Scientist: How does a small protein grip a mostly helical surface where aromatic rings lie among charged side chains? Covering a ring can be favorable, but taking water away from a charge has a cost. The target is the tape measure chaperone from unclassified Demerecviridae, possibly a single domain of it, and the binder is a 75-residue minibinder.

The target sequence is: MAKLNFAALVLDSKTVEFEFPAMEGFTVQITYTTAEKYAALRKECVTTKLDPHTGYPVESIDQEKWNSAFCKQTIAGWKGLTYNHLASMIILDESAIEDMDEEVDYSEEGAEMLLKHSKAFDAWVRERMSDLNNFR

The starting binder is: SLLQEKVSRLFRLTAELSDKVQFELMNVLMDMVFLGVYDIEALRRLLEKAREKGYEELAEAIEELIEEYEREAAS

Backbone model:
């Protein structure tokens, strides 16, 4: 076979399924975010203004807007999340749940809630996507 | 690169934490990886916080990252 043209093999994104630590059966589909896409989303969430006395730029980020944008671009789905798993990650009113082994279907809103309320989930997702080798 | 290796180690150590130091450090690390922004001043503040909390392995990792960045910046 002739040599491959590597430019034709380059992907814009890649989604890989990862098992969440210590929660057998709970897997999350994470999309590798290129630096360009990450920077573009970050920029949309940043307000920059100049201090009129010093001329220094002062940047601030809308954390809720950023968290939502990051979540939508990065988390593509999940499988095997149960209420038992969920209760170990966030504070949950367990008295309203009849079957703690029942699966929680993926939703964008649910993913945003997990990222918002579980620092462990947020940190793990970011760690997974920080190294391209994780997506090989 | 040696710098990338130290960033990766710091990501792994930070992912194991469960307090406010974790959140701030993750934001700084994500900016390094995706924006190429090295907020060394923030890292020095986080180094002090890690030492105050007794997170010695984390503190060592932060210090090594700062040293490697400064070494590369000096070359």
């Amino acid at each position: 076979m002739a040599k491959l043209n590597f430019a034709a093999l380059v992907l814009d994104s890649k989604t890989v399924e990862f098992e969440f630590p210590a929660m057998e059966g709970f897997t999350v589909q994470i999309t590798y975010t290129t630096a360009e896409k990450y920077a573009a989303l970050r920029k949309e969430c940043v307000t920059t203004k100049l201090d009129p006395h010093t001329g220094y730029p002062v940047e601030s980020i809308d954390q809720e807007k950023w968290n939502s944008a990051f979540c939508k671009q990065t988390i593509a789905g999940w499988k095997g999340l149960t209420y038992n798993h969920l209760a170990s990650m966030i504070i949950l009113d367990e008295s309203a749940i009849e079957d703690m082994d029942e699966e929680v279907d993926y939703s964008e809103e649910g993913a945003e809630m997990l990222l918002k309320h579980s620092k462990a989930f947020d940190a793990w997702v970011r760690e997974r996507m920080s190294d391209l080798n994780n997506f090989r | 690169s040696l710098l990338q290796e130290k960033v990766s180690r710091l990501f792994r150590l930070t992912a194991e934490l469960s307090d406010k130091v974790q959140f701030e450090l993750m934001n700084v690390l994500m900016d390094m990886v995706f924006l190429g922004v090295y907020d060394i001043e923030a890292l020095r503040r986080l180094l002090e916080k890690a030492r105050e909390k007794g997170y010695e392995e984390l503190a060592e990792a932060i210090e090594e990252l700062i040293e490697e960045y400064e070494r590369e910046a000096a070359s």

Colleague: Every judgment of binding here comes from a computed assessment of the interface, and the structures too are predicted rather than measured. Each candidate is compared with the reference, meaning the best design so far. Initially that is the starting binder.

Scientist: Briefly, what does Asn27 to Met, in the binder's second helix, do for binding?

Colleague: It improves predicted binding greatly. The starting binder has no reliable placement on the target, whereas this candidate docks with Met27 against the target's Trp66. A flexible, nonpolar side chain probably suits that ring better than a short, polar amide. Met27 is carried forward in the new reference.

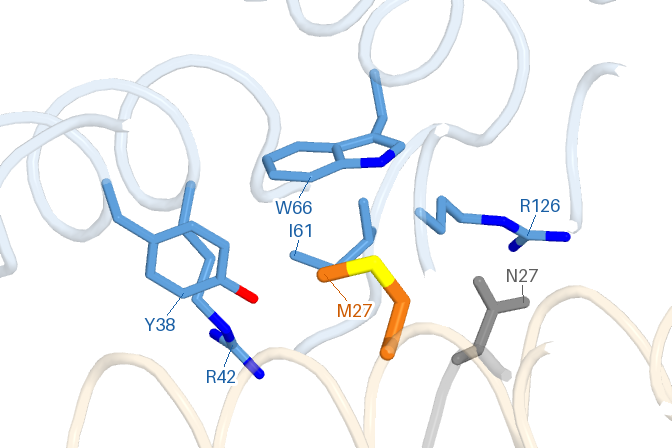
Binder Asn27 to Met, with the old side chain gray, the new one orange, and target residues including Arg42 and Trp66 blue. Dashes in these pictures mark polar contacts in a single prediction; the text counts only contacts that most of the models share.

Scientist: Does binding rise after Arg12 to Tyr, in the binder's first helix?

Colleague: No, it is predicted to stay about flat. Arg12 forms a salt bridge with target Glu127. Tyrosine hydrogen-bonds to that glutamate instead and touches target Trp124. Elsewhere, binder Phe34 reaches target Ser130, while binder Gln4 loses its hydrogen bond to that serine's backbone. The exchanges may cancel, and Arg12 stays.

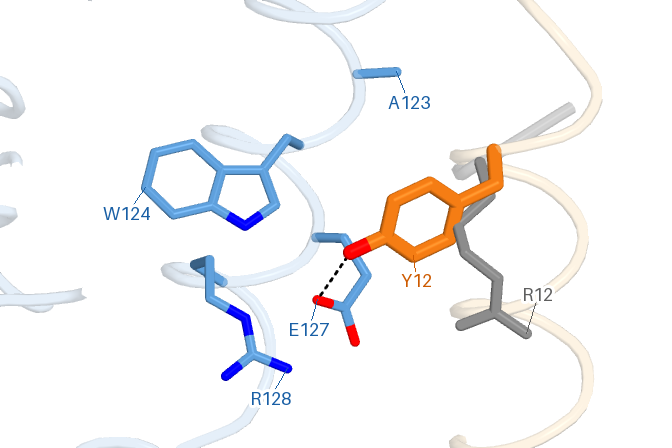
Binder Arg12 to Tyr, with target Ala123, Trp124, Glu127 and Arg128.

Scientist: Where does Asp31 to Tyr, in the binder's second helix, land relative to the reference?

Colleague: Far below it in the predictions. Asp31 makes a salt bridge with target Arg42 and hydrogen-bonds to target Tyr38. With tyrosine, the binder has no dependable docking position. Lost charge, added bulk or both could be responsible.

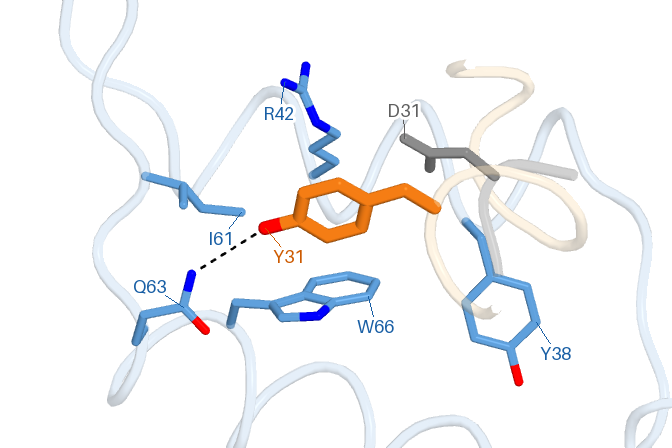
Binder Asp31 to Tyr, with target residues including Tyr38 and Arg42.

Scientist: Tell me plainly whether Phe23 to Arg, also in the second helix, helps or harms.

Colleague: It harms predicted binding. Phe23 nestles against the target's Ile61, Gln63 and Trp66, while arginine finds no lasting partner. A charged group seems a poor substitute for a ring on this largely nonpolar patch.

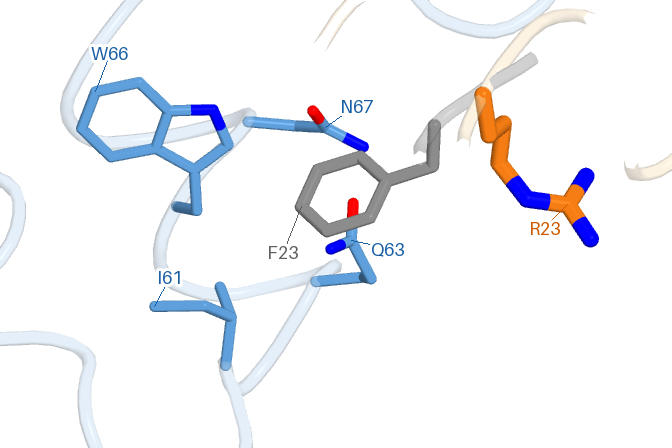
Binder Phe23 to Arg, with target Ile61, Gln63, Trp66 and Asn67.

Scientist: Is binder Asp31 to Gln an improvement over the reference?

Colleague: No, it is predicted to be a large step backward, with no trustworthy arrangement of the complex. Glutamine can still hydrogen-bond, but it is longer and cannot form the salt bridge to target Arg42. Polarity alone appears insufficient.

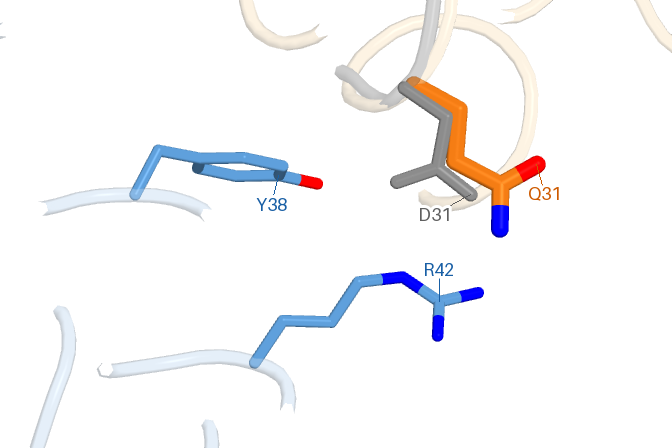
Binder Asp31 to Gln, laid onto the reference's pose beside target Tyr38 and Arg42.

Scientist: Does Phe34 to Tyr, in the second helix, reduce the binder's affinity?

Colleague: No, it leaves predicted affinity about as it is. Either ring lies against the target's Tyr32, Tyr38 and Met129, and the added hydroxyl gains no hydrogen bond to the target. The reference is unchanged.

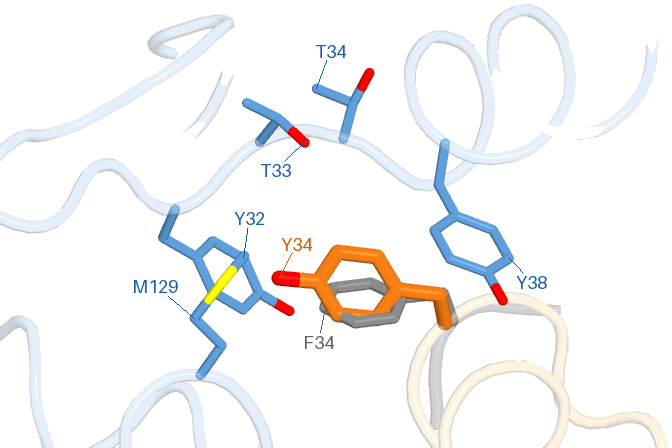
Binder Phe34 to Tyr, with target residues including Tyr32, Tyr38 and Met129.

Scientist: In short, how does Phe11 to Arg, in the binder's first helix, affect binding?

Colleague: It severely impairs predicted binding. Phe11 rests on the target's Arg126, Glu127 and Ser130, and with arginine the binder's placement becomes uncertain. Those neighbors are polar, but their carbon atoms offer a packing surface that probably prefers a nonpolar partner. Repulsion from target Arg126 might also contribute.

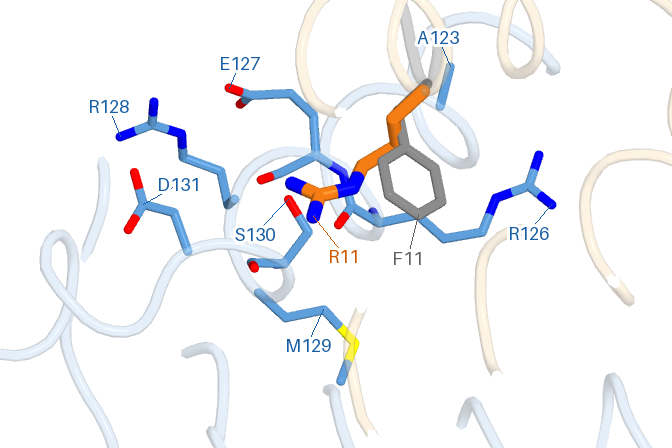
Binder Phe11 to Arg, laid onto the reference's pose, with target residues including Arg126, Glu127 and Ser130.

Scientist: Does binding go up with Leu35 to Val, in the binder's second helix?

Colleague: No, predicted binding falls. Leucine spans target Tyr38 and Ala39, while valine keeps only Tyr38. Binder Asp31 also loses its backbone hydrogen bond to that tyrosine. Valine may simply be too short here.

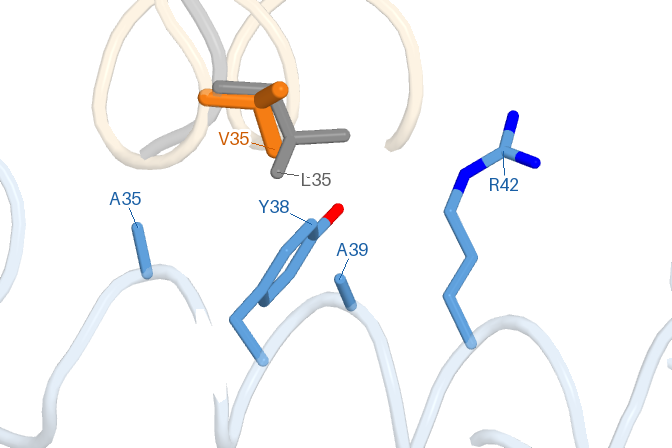
Binder Leu35 to Val, with target Ala35, Tyr38, Ala39 and Arg42.

Scientist: Where does the candidate with Asp31 to Ile rank against the reference?

Colleague: Far below it, as computed, and without a credible docking position. Aromatic, neutral polar and aliphatic replacements all fare badly, which suggests that the target's Arg42 and Tyr38 favor a short, negatively charged partner.

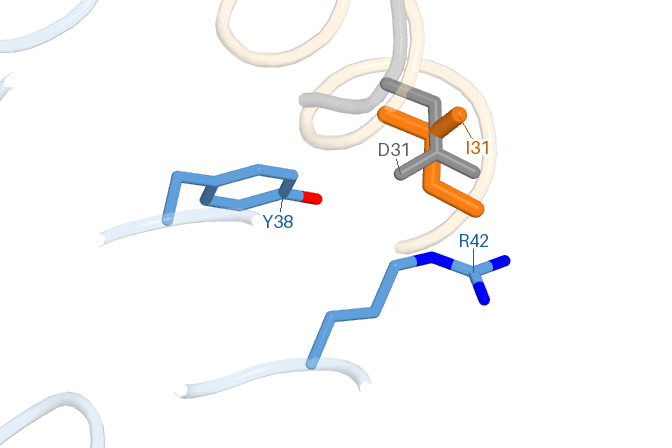
Binder Asp31 to Ile, laid onto the reference's pose beside target Tyr38 and Arg42.

Scientist: Does Ala15 to Lys, in the binder's first helix, help or harm?

Colleague: Neither, really, in the predictions. Alanine touches target Lys119, and lysine extends to target Ala120 too, while binder Gln4 loses its hydrogen bond to the backbone of target Ser130. The extra reach brings no evident benefit, so Ala15 stays.

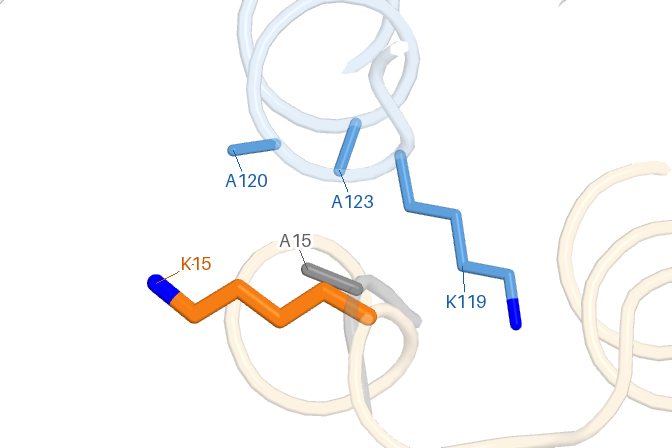
Binder Ala15 to Lys, with target Lys119, Ala120 and Ala123.

Scientist: Does binder Phe23 to Glu improve on the reference?

Colleague: No, it is a predicted step backward. Glutamate keeps contact with target Gln63 but gives up Ile61 and Trp66. Since either charge does worse at this position, lost nonpolar packing is a likelier cause than the sign of the charge.

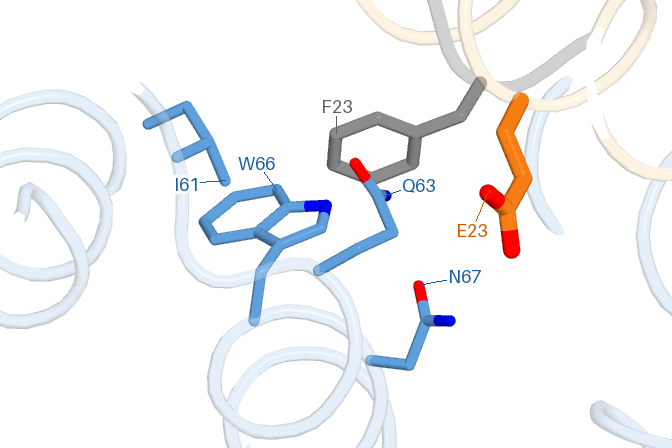
Binder Phe23 to Glu, with target Ile61, Gln63, Trp66 and Asn67.

Scientist: Does Phe11 to Met lower the binder's affinity?

Colleague: No, it raises predicted affinity. Methionine keeps the packing against target Glu127 and Ser130, though not Arg126. Binder Phe34 gains contact with target Ser130, while binder Gln4 stops hydrogen-bonding to it. The contacts alone don't explain the gain, though a flexible nonpolar chain may fit more easily than a rigid ring. Met11 joins Met27 in the reference.

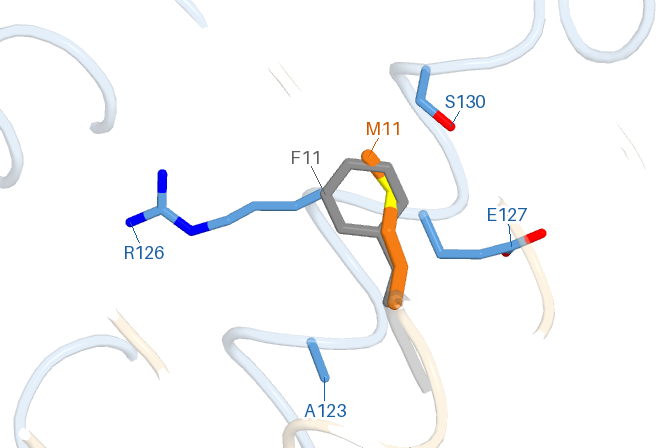
Binder Phe11 to Met, with target Ala123, Arg126, Glu127 and Ser130.

Scientist: Briefly, what about Thr14 to Val, in the binder's first helix?

Colleague: It impairs predicted binding. Threonine only grazes target Ala123, and valine holds no steady contact. Binder Ala15 picks up that alanine, but binder Ser8 and Met11 lose their packing against target Glu127, as does binder Gln4 against target Asp131. Swapping a hydroxyl for a methyl may subtly change how this helix sits.

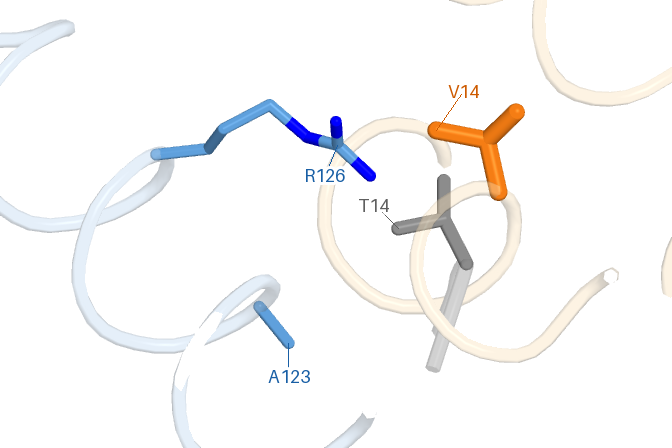
Binder Thr14 to Val, with target Ala123 and Arg126.

Scientist: Does binding rise after Leu43 to Phe, in the binder's third helix?

Colleague: No, computed binding stays about level. Neither side chain has a lasting contact with the target. A hydrogen bond appears between binder Ser8 and target Glu127 without a clear advantage, and Leu43 stays.

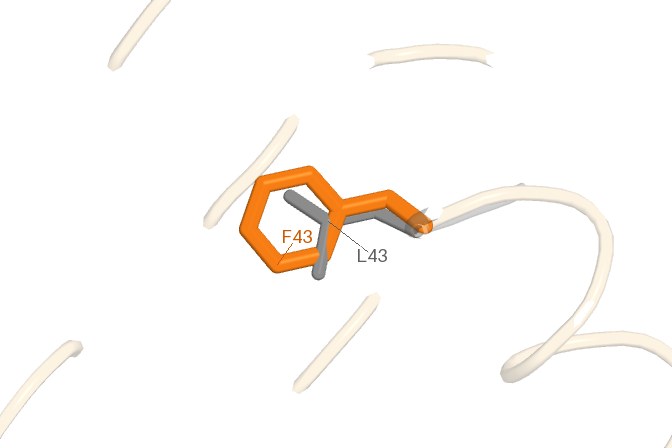
Binder Leu43 to Phe, with no target residue close enough to be drawn.

Scientist: Where does binder Phe34 to Val land relative to the reference?

Colleague: Above it in predicted binding. In the reference, the ring touches the target's Tyr32, Thr33, Tyr38, Met129 and Ser130, whereas valine touches only Tyr38. Elsewhere, binder Met26 reaches target Ala123, binder Met27 reaches target Arg42, and binder Ser8 hydrogen-bonds to target Glu127.

There are losses too. Binder Met30 leaves target Met129, and binder Asp31 gives up a hydrogen bond to target Tyr38 and packing against target Arg42, though its salt bridge survives. The smaller side chain may let the helices settle more favorably overall. Val34 joins Met11 and Met27 in the reference.

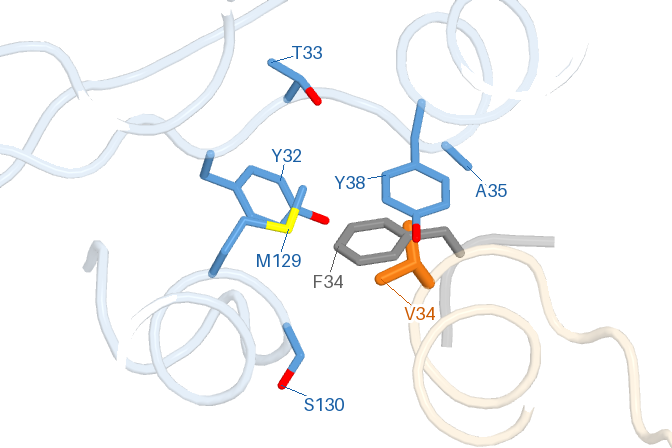
Binder Phe34 to Val, with target residues including Tyr32, Tyr38, Met129 and Ser130.

Scientist: Tell me whether Phe23 to Tyr helps or harms the binder.

Colleague: It harms predicted binding badly. Phenylalanine's packing against target Ile61, Gln63 and Trp66 dwindles to a faint touch on Gln63. Binder Ala15 also loses contact with target Lys119, and binder Gln22 loses its hydrogen bond to that lysine's backbone. The patch may have neither room nor a partner for the hydroxyl.

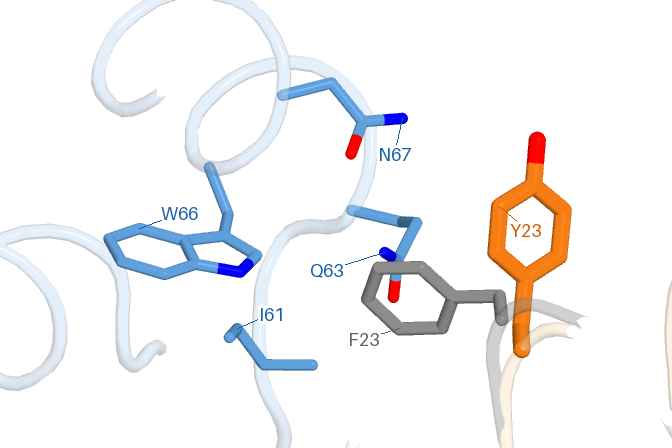
Binder Phe23 to Tyr, with target Ile61, Gln63, Trp66 and Asn67.

Scientist: Is binder Met11 to Gln an improvement over the reference?

Colleague: No, the prediction is a large step backward. Glutamine loses methionine's hold on target Glu127 and Ser130, and the binder shifts. Its Ser8 parts from target Glu127, and its Gln4 from target Asp131. Glutamine resembles methionine in size, so this result, like arginine's, suggests a need for nonpolar character.

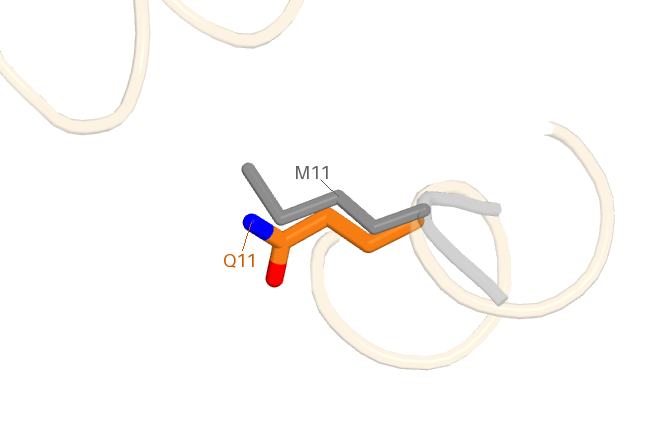
Binder Met11 to Gln, with the old binder laid onto the new pose and no target residue close enough to be drawn.

Scientist: Which design ranks highest overall?

Colleague: The one combining Asn27 to Met, Phe11 to Met and Phe34 to Val. Its predicted binding is far better than the starting binder's, and its interface is modelled with confidence.

Its sequence is: SLLQEKVSRLMRLTAELSDKVQFELMMVLMDMVVLGVYDIEALRRLLEKAREKGYEELAEAIEELIEEYEREAAS

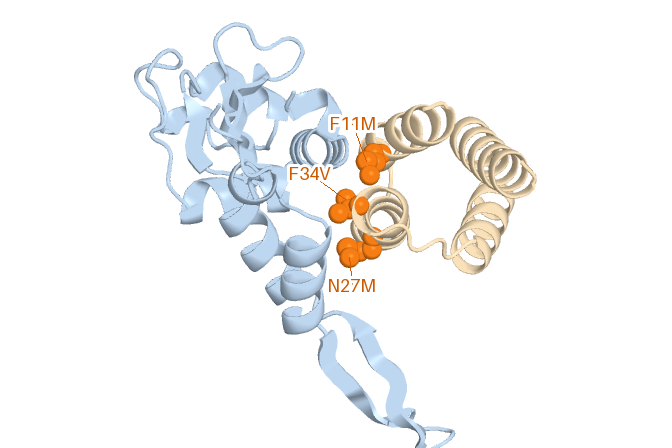
The whole final complex, with the target pale blue, the binder pale orange and the side chains that differ from the start as orange spheres.

Scientist: So what does this target want from a binder?

Colleague: The predictions favor a largely nonpolar face on the binder's second helix. Phe23 meets target Ile61, Gln63 and Trp66, and Met27 shares that tryptophan. Around target Tyr38, they favor a small valine at binder position 34 but the longer leucine at 35. Amid this packing, binder Asp31 supplies a short acidic partner for target Arg42. On the first helix, they favor a nonpolar residue at 11, methionine over phenylalanine, and threonine over valine at 14.

Binder Met26 and Met30 add packing, and binder Asp19 pairs with target Lys119, though no mutation tests them. Binder Arg12 pairs with target Glu127, but tyrosine serves about as well.

The predictions argue against a charge or an added hydroxyl at binder position 23, a polar side chain at 11, asparagine at 27, and giving up the aspartate at 31. Extra bulk at 15 or 43 brings no expected gain, and position 34 suggests that touching more of the target can matter less than letting the whole interface fit.